A binder at this site had to solve a mixed chemical problem: aromatic and aliphatic side chains that favor burial lay among charged groups and loop backbone that need water or hydrogen-bond partners. The target was an HTH merR-type domain-containing protein from Salipiger pallidus, and the binder was a nanobody. All structures and binding effects here were computed rather than measured, and may be mistaken.

Target sequence: MIAPATPTERYQTISKVAEQLQYPPHILRFWESKFPFLTPVQRAGGRRYYRREDIALLQVVAYLLHEKGPTLKAVQSRYKDLGKRNFLR

Starting nanobody: EVQLQESGGGLVQAGGSLRLSCAASGSIAGAAILGWYRQAPGKQREVVAVIYSRGSTDYVDSVKGRFTISRDNAKNTVYLQMNSLKPEDTAVYYCNVFVREGGPREEWGKGTLVTVSS

Structure prediction before any mutation:
């Protein structure tokens, strides 16, 4: 069976994102509850889907929490101050 | 590979304090995330507090300001200081170690019961 050419650039499930980022899904959900700018797309049935931008935001969050050691509040404040584009930089 | 054992649970009156300990059978210094979780009867297990590898911490909103997570790498132990306890804090509390290096893996403790009476 050939997987559909569903673009990974468009939408991914939490399971695929968790596998890609190498974090448990429950940690990703916890970060979403703490960072309002993490707003994955929800479809019928309430399942979360992640766009490429959402995955990149999660990667930056993971980096900031582990490499620089800021609080979740500090990460939130940085996003608010910089905006999405500059935060990803 | 690492085994975790929680202790320090028990019965306490509302407003009281408890300190939970989680002893690890091996080094926790390389853990990406150390955490405390809880599961109340009939509910799903939820994150209570986490400490990241570089020392920053985060908490579920309902415990912020009352609970403090900490670790002692020399003793391979994670702590949860719980102050101003409420009946809503009644749950089985679990320790968790998450490691990324060498592939993602989690280790869970067996849990310790905390009961907060009104």
């Amino acid at each position: 069976m050939i997987a559909p050419a569903t673009p990974t650039e468009r939408y991914q499930t939490i399971s695929k994102v968790a596998e890609q980022l190498q974090y448990p899904p429950h940690i990703l959900r916890f970060w979403e509850s703490k960072f309002p700018f993490l707003t994955p797309v929800q479809r019928a049935g309430g399942r979360r889907y992640y766009r490429r931008e959402d995955i990149a935001l999660l990667q930056v969050v993971a980096y900031l929490l582990h490499e620089k050691g800021p609080t979740l509040k500090a990460v939130q404040s940085r996003y608010k101050d910089l905006g999405k584009r500059n935060f990803l930089r | 590979e690492v085994q975790l054992q929680e202790s320090g649970g028990g019965l306490v009156q509302a407003g009281g304090s408890l300190r939970l300990s989680c002893a690890a059978s091996g080094s926790i210094a390389g853990a990406a995330i150390l955490g405390w979780y809880r599961q109340a009867p009939g509910k799903q297990r939820e994150v209570v507090a986490v400490i990241y590898s570089r020392g920053s911490t985060d908490y579920v909103d309902s415990v912020k300001g009352r609970f403090t997570i900490s670790r002692d790498n020399a003793k391979n132990t994670v702590y949860l200081q719980m102050n101003s306890l409420k009946p809503e804090d009644t749950a089985v509390y679990y320790c968790n170690v998450f490691v990324r290096e060498g592939g993602p893996r989690e280790e869970w403790g067996k849990g310790t019961l905390v009961t907060v009476s009104s």

Residues are numbered sequentially along each chain, not by an antibody scheme. Every swap was made in the binder, and each mutant was compared with the baseline, the best design up to that point.

The first mutant was D58G/F98W/P104L. In the binder's CDR2, Asp58 touched target Phe30 and Leu72 and hydrogen-bonded to the Leu72 backbone. In CDR3, Phe98 lay against target Tyr23 and Pro24, and Pro104 against Gln22. The predicted call was worse. No reliable complex emerged, so the loss could not be traced to one swap.

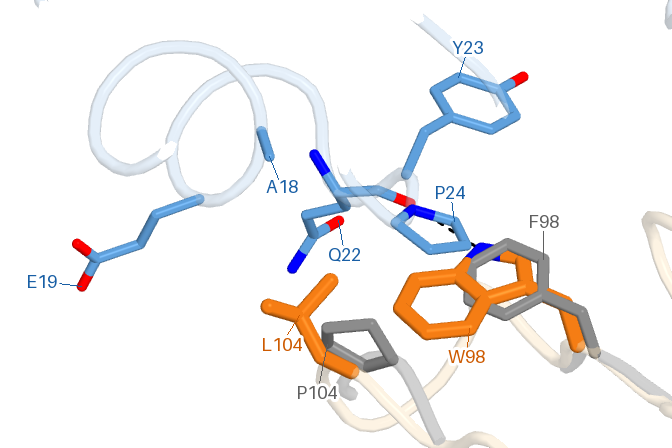
F98W and P104L near target Gln22, Tyr23 and Pro24, with old side chains gray, new ones orange and target residues blue. Here and below, any dashes link polar atoms that lie close in one sampled model; only those that persist from model to model count as bonds in the text.

S53N/D58L/P104L changed Asp58 and Pro104 along with CDR2's Ser53, which grazed target His66. Our calculations indicated that it was roughly neutral toward complex formation. Asn53 hydrogen-bonded to His66, Leu58 met target Phe30, Phe35, Leu65 and Leu72, and Leu104 reached Tyr23 and Pro24. The new contacts may only have offset what was given up.

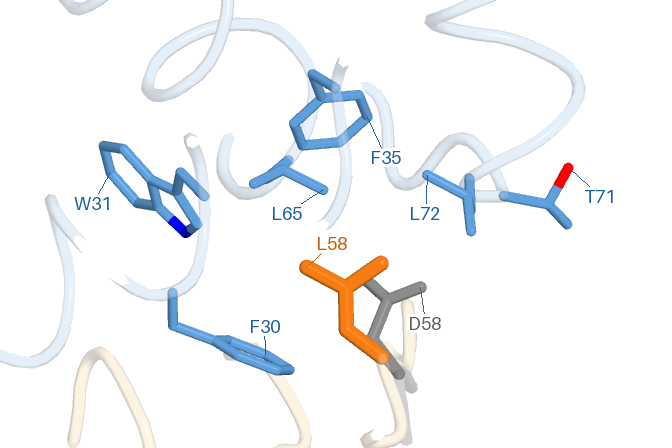
D58L beside target Phe30, Phe35, Leu65 and Leu72.

Y52H/R100V replaced CDR2's Tyr52, which hydrogen-bonded to target Trp31 and touched Leu65 and His66, and CDR3's Arg100, which bonded to the backbone of target Leu21 and Gln22 and rested on Tyr23. Introducing the pair sharply decreased predicted affinity. The binder could not be placed with confidence. Valine's side chain cannot make arginine's hydrogen bonds and histidine is shorter than tyrosine, so either swap could have mattered.

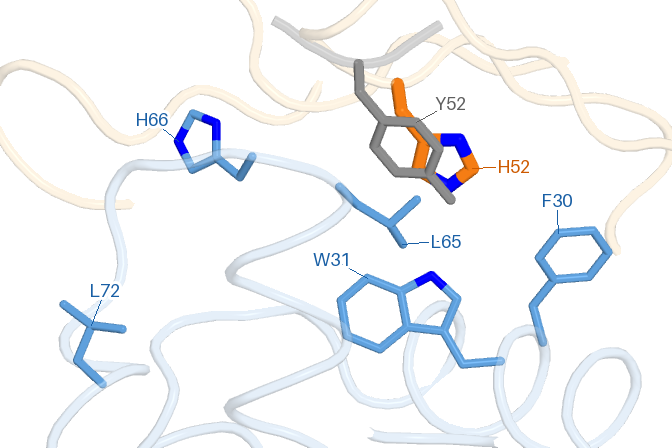
Y52H near target Trp31, Leu65 and His66.

S56T added a methyl group to CDR2's Ser56, which touched target Gly69. The computed call was no real difference. Thr56 hydrogen-bonded to the backbone of target Gly69 and Pro70 and contacted Thr71, evidently without a net gain.

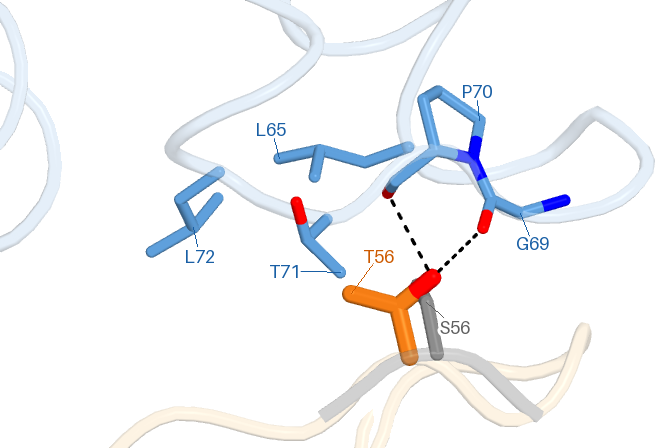
S56T beside target Gly69, Pro70 and Thr71.

V50F/D58W/P104H put rings in place of Asp58, Pro104 and CDR2's Val50, which only brushed target Phe30. Our calculations indicated that it disfavored complex formation. The pose was uncertain, though two large rings near Phe30 may have crowded the interface.

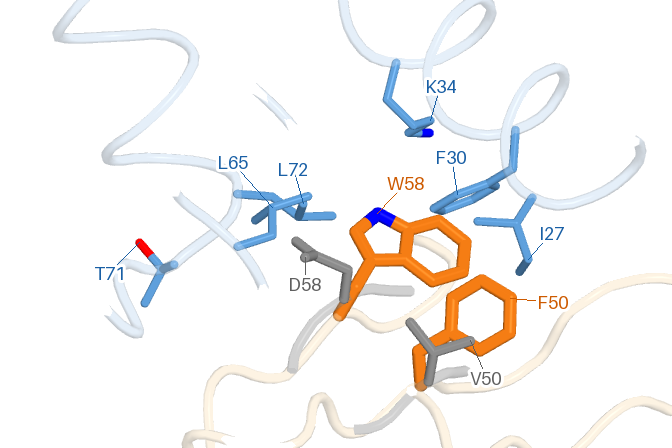
D58W and V50F near target Phe30, Lys34 and Leu72.

A32Q/Y52F/S56M altered CDR1's Ala32, at the fringe of target His66, along with Tyr52 by target Trp31 and Ser56 by Gly69. Introducing these swaps decreased predicted affinity. No dependable structure resulted. Losing the hydroxyls at binder positions 52 and 56 was one possible cause.

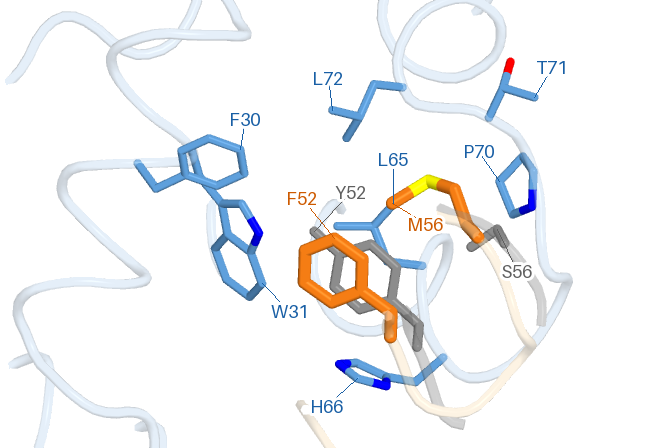
S56M and Y52F near target Trp31, Leu65 and Pro70.

S53Y/S56T combined swaps at the two serines beside target His66 and Gly69. The predicted call was better, and this mutant became the baseline. Tyr53 settled against His66, while Thr56 bonded to the Gly69 and Pro70 backbone. Binder Arg54 shifted from His66 toward target Lys68, and binder Asp58 gained a salt bridge to target Lys34. Since S56T alone had been neutral, the tyrosine ring probably made the difference, alone or together with threonine.

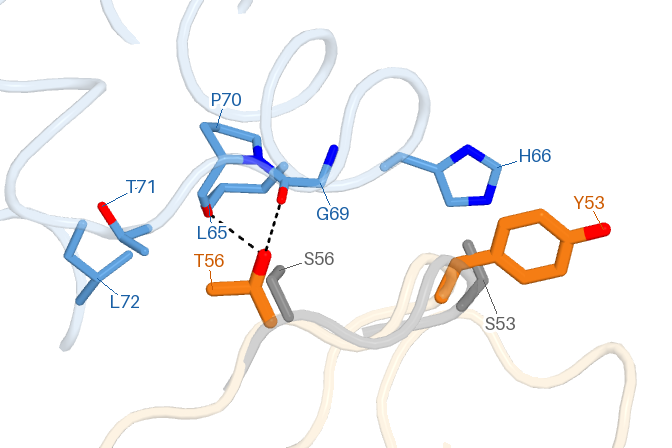
S56T and S53Y beside target His66, Gly69 and Pro70.

Y52N/R100L removed the ring that met target Trp31 and Leu65 and the arginine that held the Leu21 and Gln22 backbone. Our calculations indicated that it strongly disfavored complex formation. No trustworthy pose was found. As with Y52H/R100V, hydrogen bonds at two separate parts of the site were probably at stake.

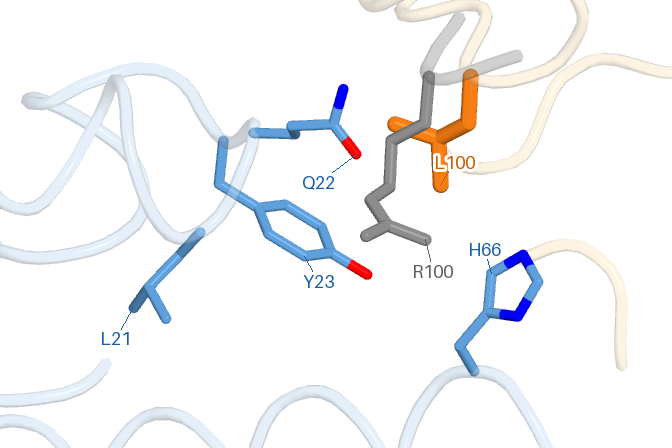
R100L laid onto the earlier design's pose, near target Leu21, Gln22 and Tyr23.

V99T changed CDR3's Val99, which had no lasting contact with the target. Introducing it left predicted affinity essentially unchanged. Thr99, similar in shape, also stayed clear of the target.

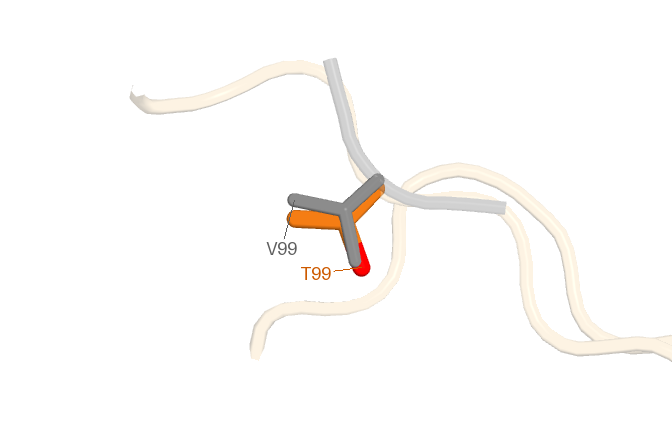
V99T, with no target residue close enough to be drawn.

F98Y/R100M/P104N changed the binder side chains lining the target's stretch from Leu21 to Pro24. The computed call was far worse. The complex could not be modelled reliably. Methionine keeps much of arginine's length but lacks its hydrogen-bond donors, a plausible cause, though the other swaps may have contributed.

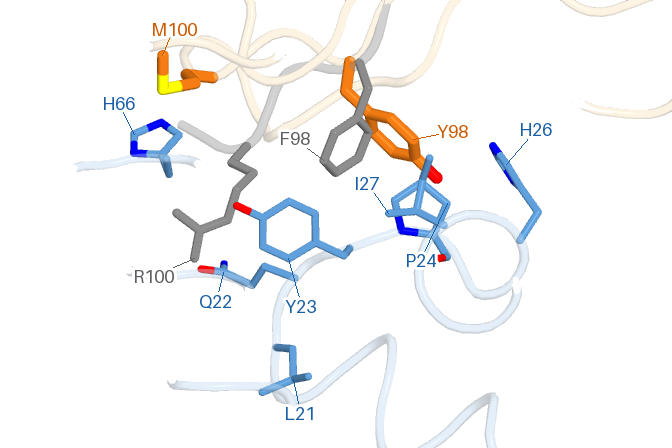
F98Y and R100M laid onto the earlier design's pose, near target Gln22, Tyr23 and Pro24.

A29S/V99T/E101K changed Ala29 in CDR1 and Val99 and Glu101 in CDR3, none in steady contact with the target. Our calculations indicated that it favored complex formation, and it became the baseline. The new residues made no steady contacts either, and binder Thr56 lost touch with target Thr71, so the contacts did not explain the gain. V99T alone had been neutral, and the other swaps were never separated.

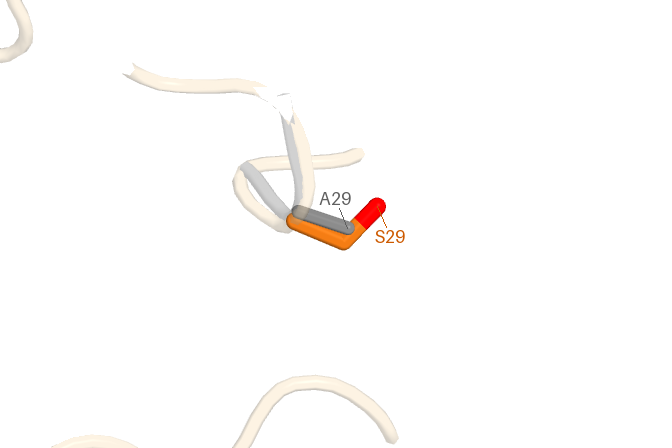
A29S, with no target residue close enough to be drawn.

Y53S/T56S restored the original serines where Tyr53 lay on target His66 and Thr56 bonded to the Gly69 and Pro70 backbone. Introducing this reversal greatly decreased predicted affinity. Both serines only skimmed the target, suggesting that the ring contact, the backbone bonds or both had been supporting the complex.

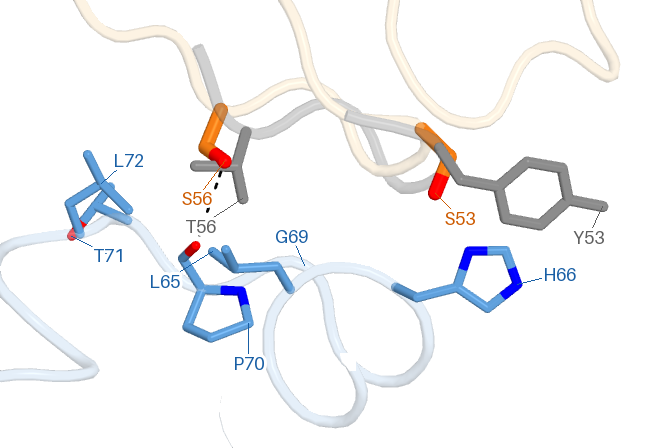
T56S and Y53S near target His66, Gly69 and Pro70.

Y53T replaced only the tyrosine against target His66. The predicted call was far worse. Thr53 scarcely reached His66, and although binder Tyr52 picked up contact there, Arg54 lost its bond to the target's Glu67 backbone and Thr56 its packing against Pro70. The ring thus seemed both to cover His66 and to help position its CDR2 neighbors.

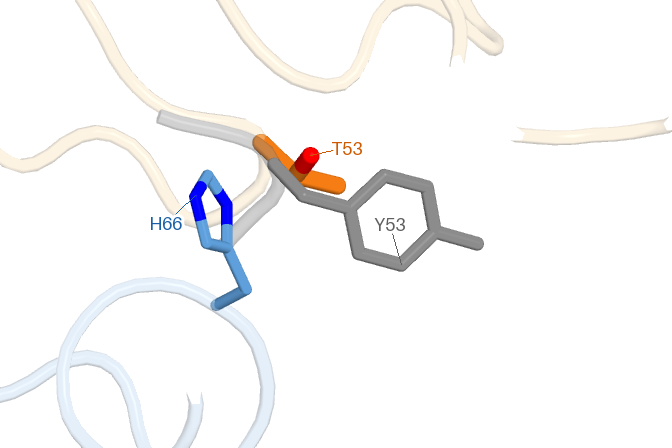
Y53T beside target His66.

A32L/R54D/P104G changed Ala32 near target His66, Pro104 on Gln22, and CDR2's Arg54, which bonded to the target's Glu67 backbone and lay along Glu67, Lys68 and Gly69. Our calculations indicated that it strongly disfavored complex formation. No convincing arrangement emerged. A short acidic side chain beside Glu67 was one suspect, and added flexibility from glycine another.

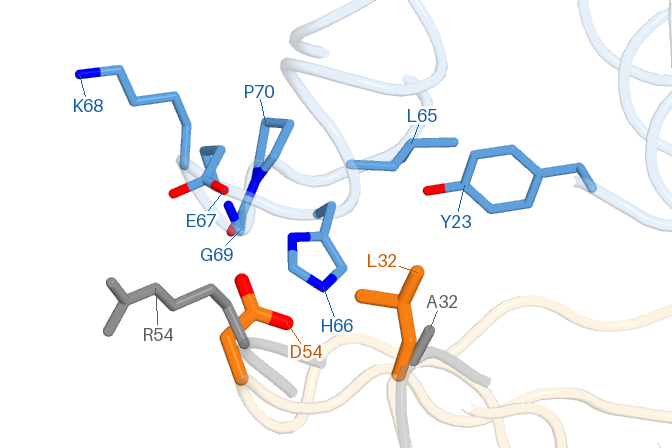
R54D and A32L laid onto the earlier design's pose, near target His66, Glu67 and Lys68.

F98V/R100Y replaced the two binder residues resting on target Tyr23, which also met Pro24 and the Leu21 and Gln22 backbone, respectively. Introducing the pair steeply decreased predicted affinity. The binding geometry was left unresolved. Valine offers less surface than phenylalanine, and tyrosine probably could not reproduce arginine's backbone bonds.

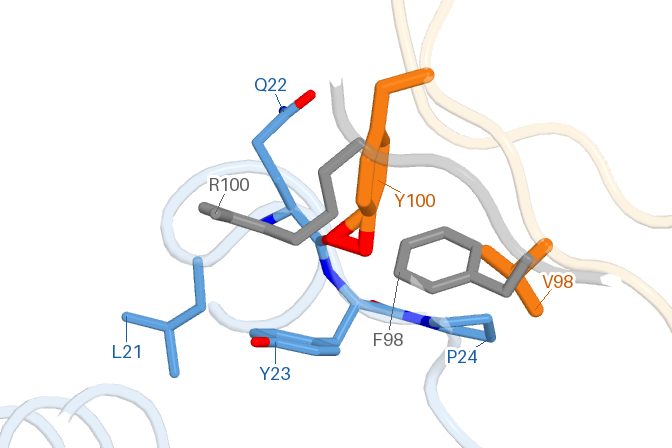
R100Y and F98V near target Gln22, Tyr23 and Pro24.

T56Y put a ring in place of the threonine bonded to the target's Gly69 and Pro70 backbone. The computed call was far worse. Tyr56 touched more of the target, spanning Leu65 and Gly69 through Leu72, but the backbone bonds vanished and binder Arg54 left target Lys68. Broader contact apparently could not replace a compact polar fit.

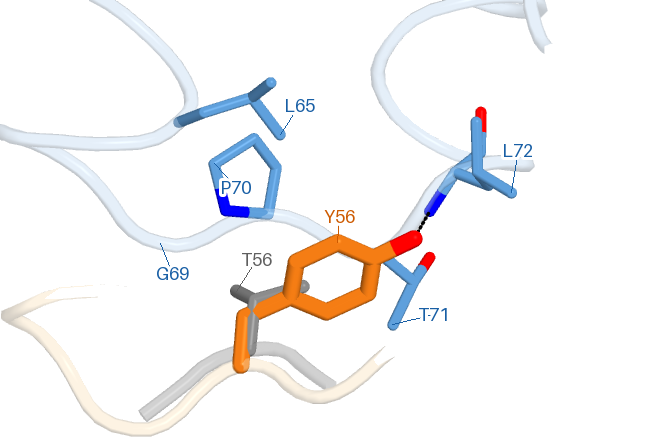
T56Y beside target Leu65, Gly69, Pro70 and Leu72.

D58A trimmed Asp58, which by then touched target Phe30 and Leu72 and formed a salt bridge with Lys34. Our calculations indicated that it favored complex formation, making it the baseline. Ala58 kept the Phe30 and Leu72 contacts and gave up the bridge, while binder Asp61 still paired with Lys34. Holding a carboxylate against nonpolar side chains had probably cost more than the bridge repaid.

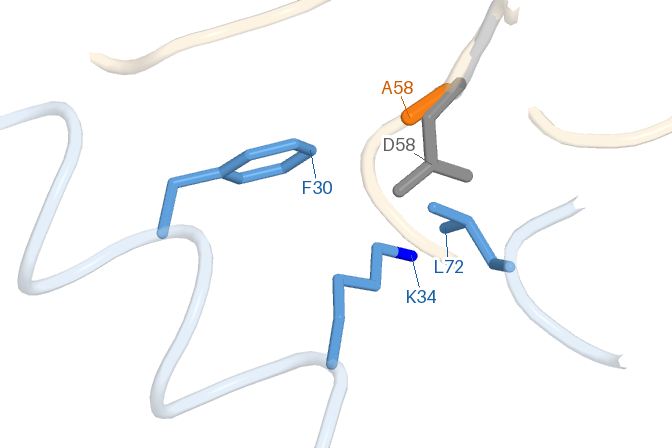
D58A beside target Phe30, Lys34 and Leu72.

The best design overall carried A29S/S53Y/S56T/D58A/V99T/E101K. It was predicted to bind far better than the starting nanobody, with a confidently modelled interface.

Final nanobody: EVQLQESGGGLVQAGGSLRLSCAASGSISGAAILGWYRQAPGKQREVVAVIYYRGTTAYVDSVKGRFTISRDNAKNTVYLQMNSLKPEDTAVYYCNVFTRKGGPREEWGKGTLVTVSS

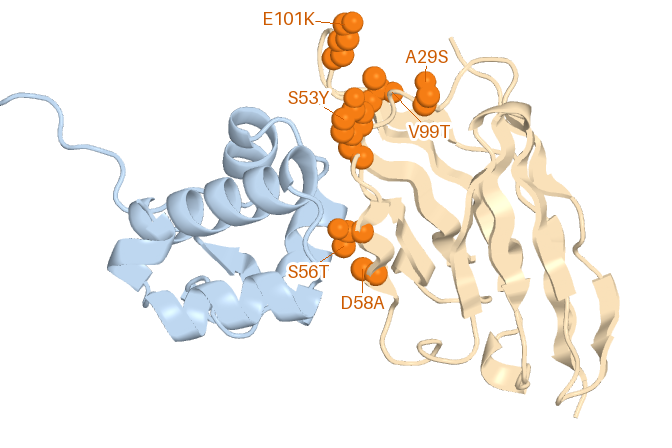
The whole final complex, with the target pale blue, the binder pale orange and side chains that differ from the start as orange spheres.

Against this target, the predictions favored a CDR2 with an aromatic ring at position 53 on target His66, a compact hydrogen-bonding threonine at 56 for the Gly69 and Pro70 backbone, and a small nonpolar residue at 58 against Phe30 and Leu72. They also favored keeping binder Tyr52 on target Trp31, Arg54 by Glu67, Phe98 on Tyr23 and Pro24, and Arg100 on the Leu21 and Gln22 backbone, although these four were only changed alongside other swaps. Binder Ile33, Tyr37, Val47, Tyr59, Asp61 and Glu106 also made contacts but went untested.

The predictions disfavored a small side chain at binder position 53, a bulky ring at 56 and every combination that removed Tyr52 or Arg100. They also argued against adding contacts for their own sake: at 58, a lone methyl group was favored over a salt bridge.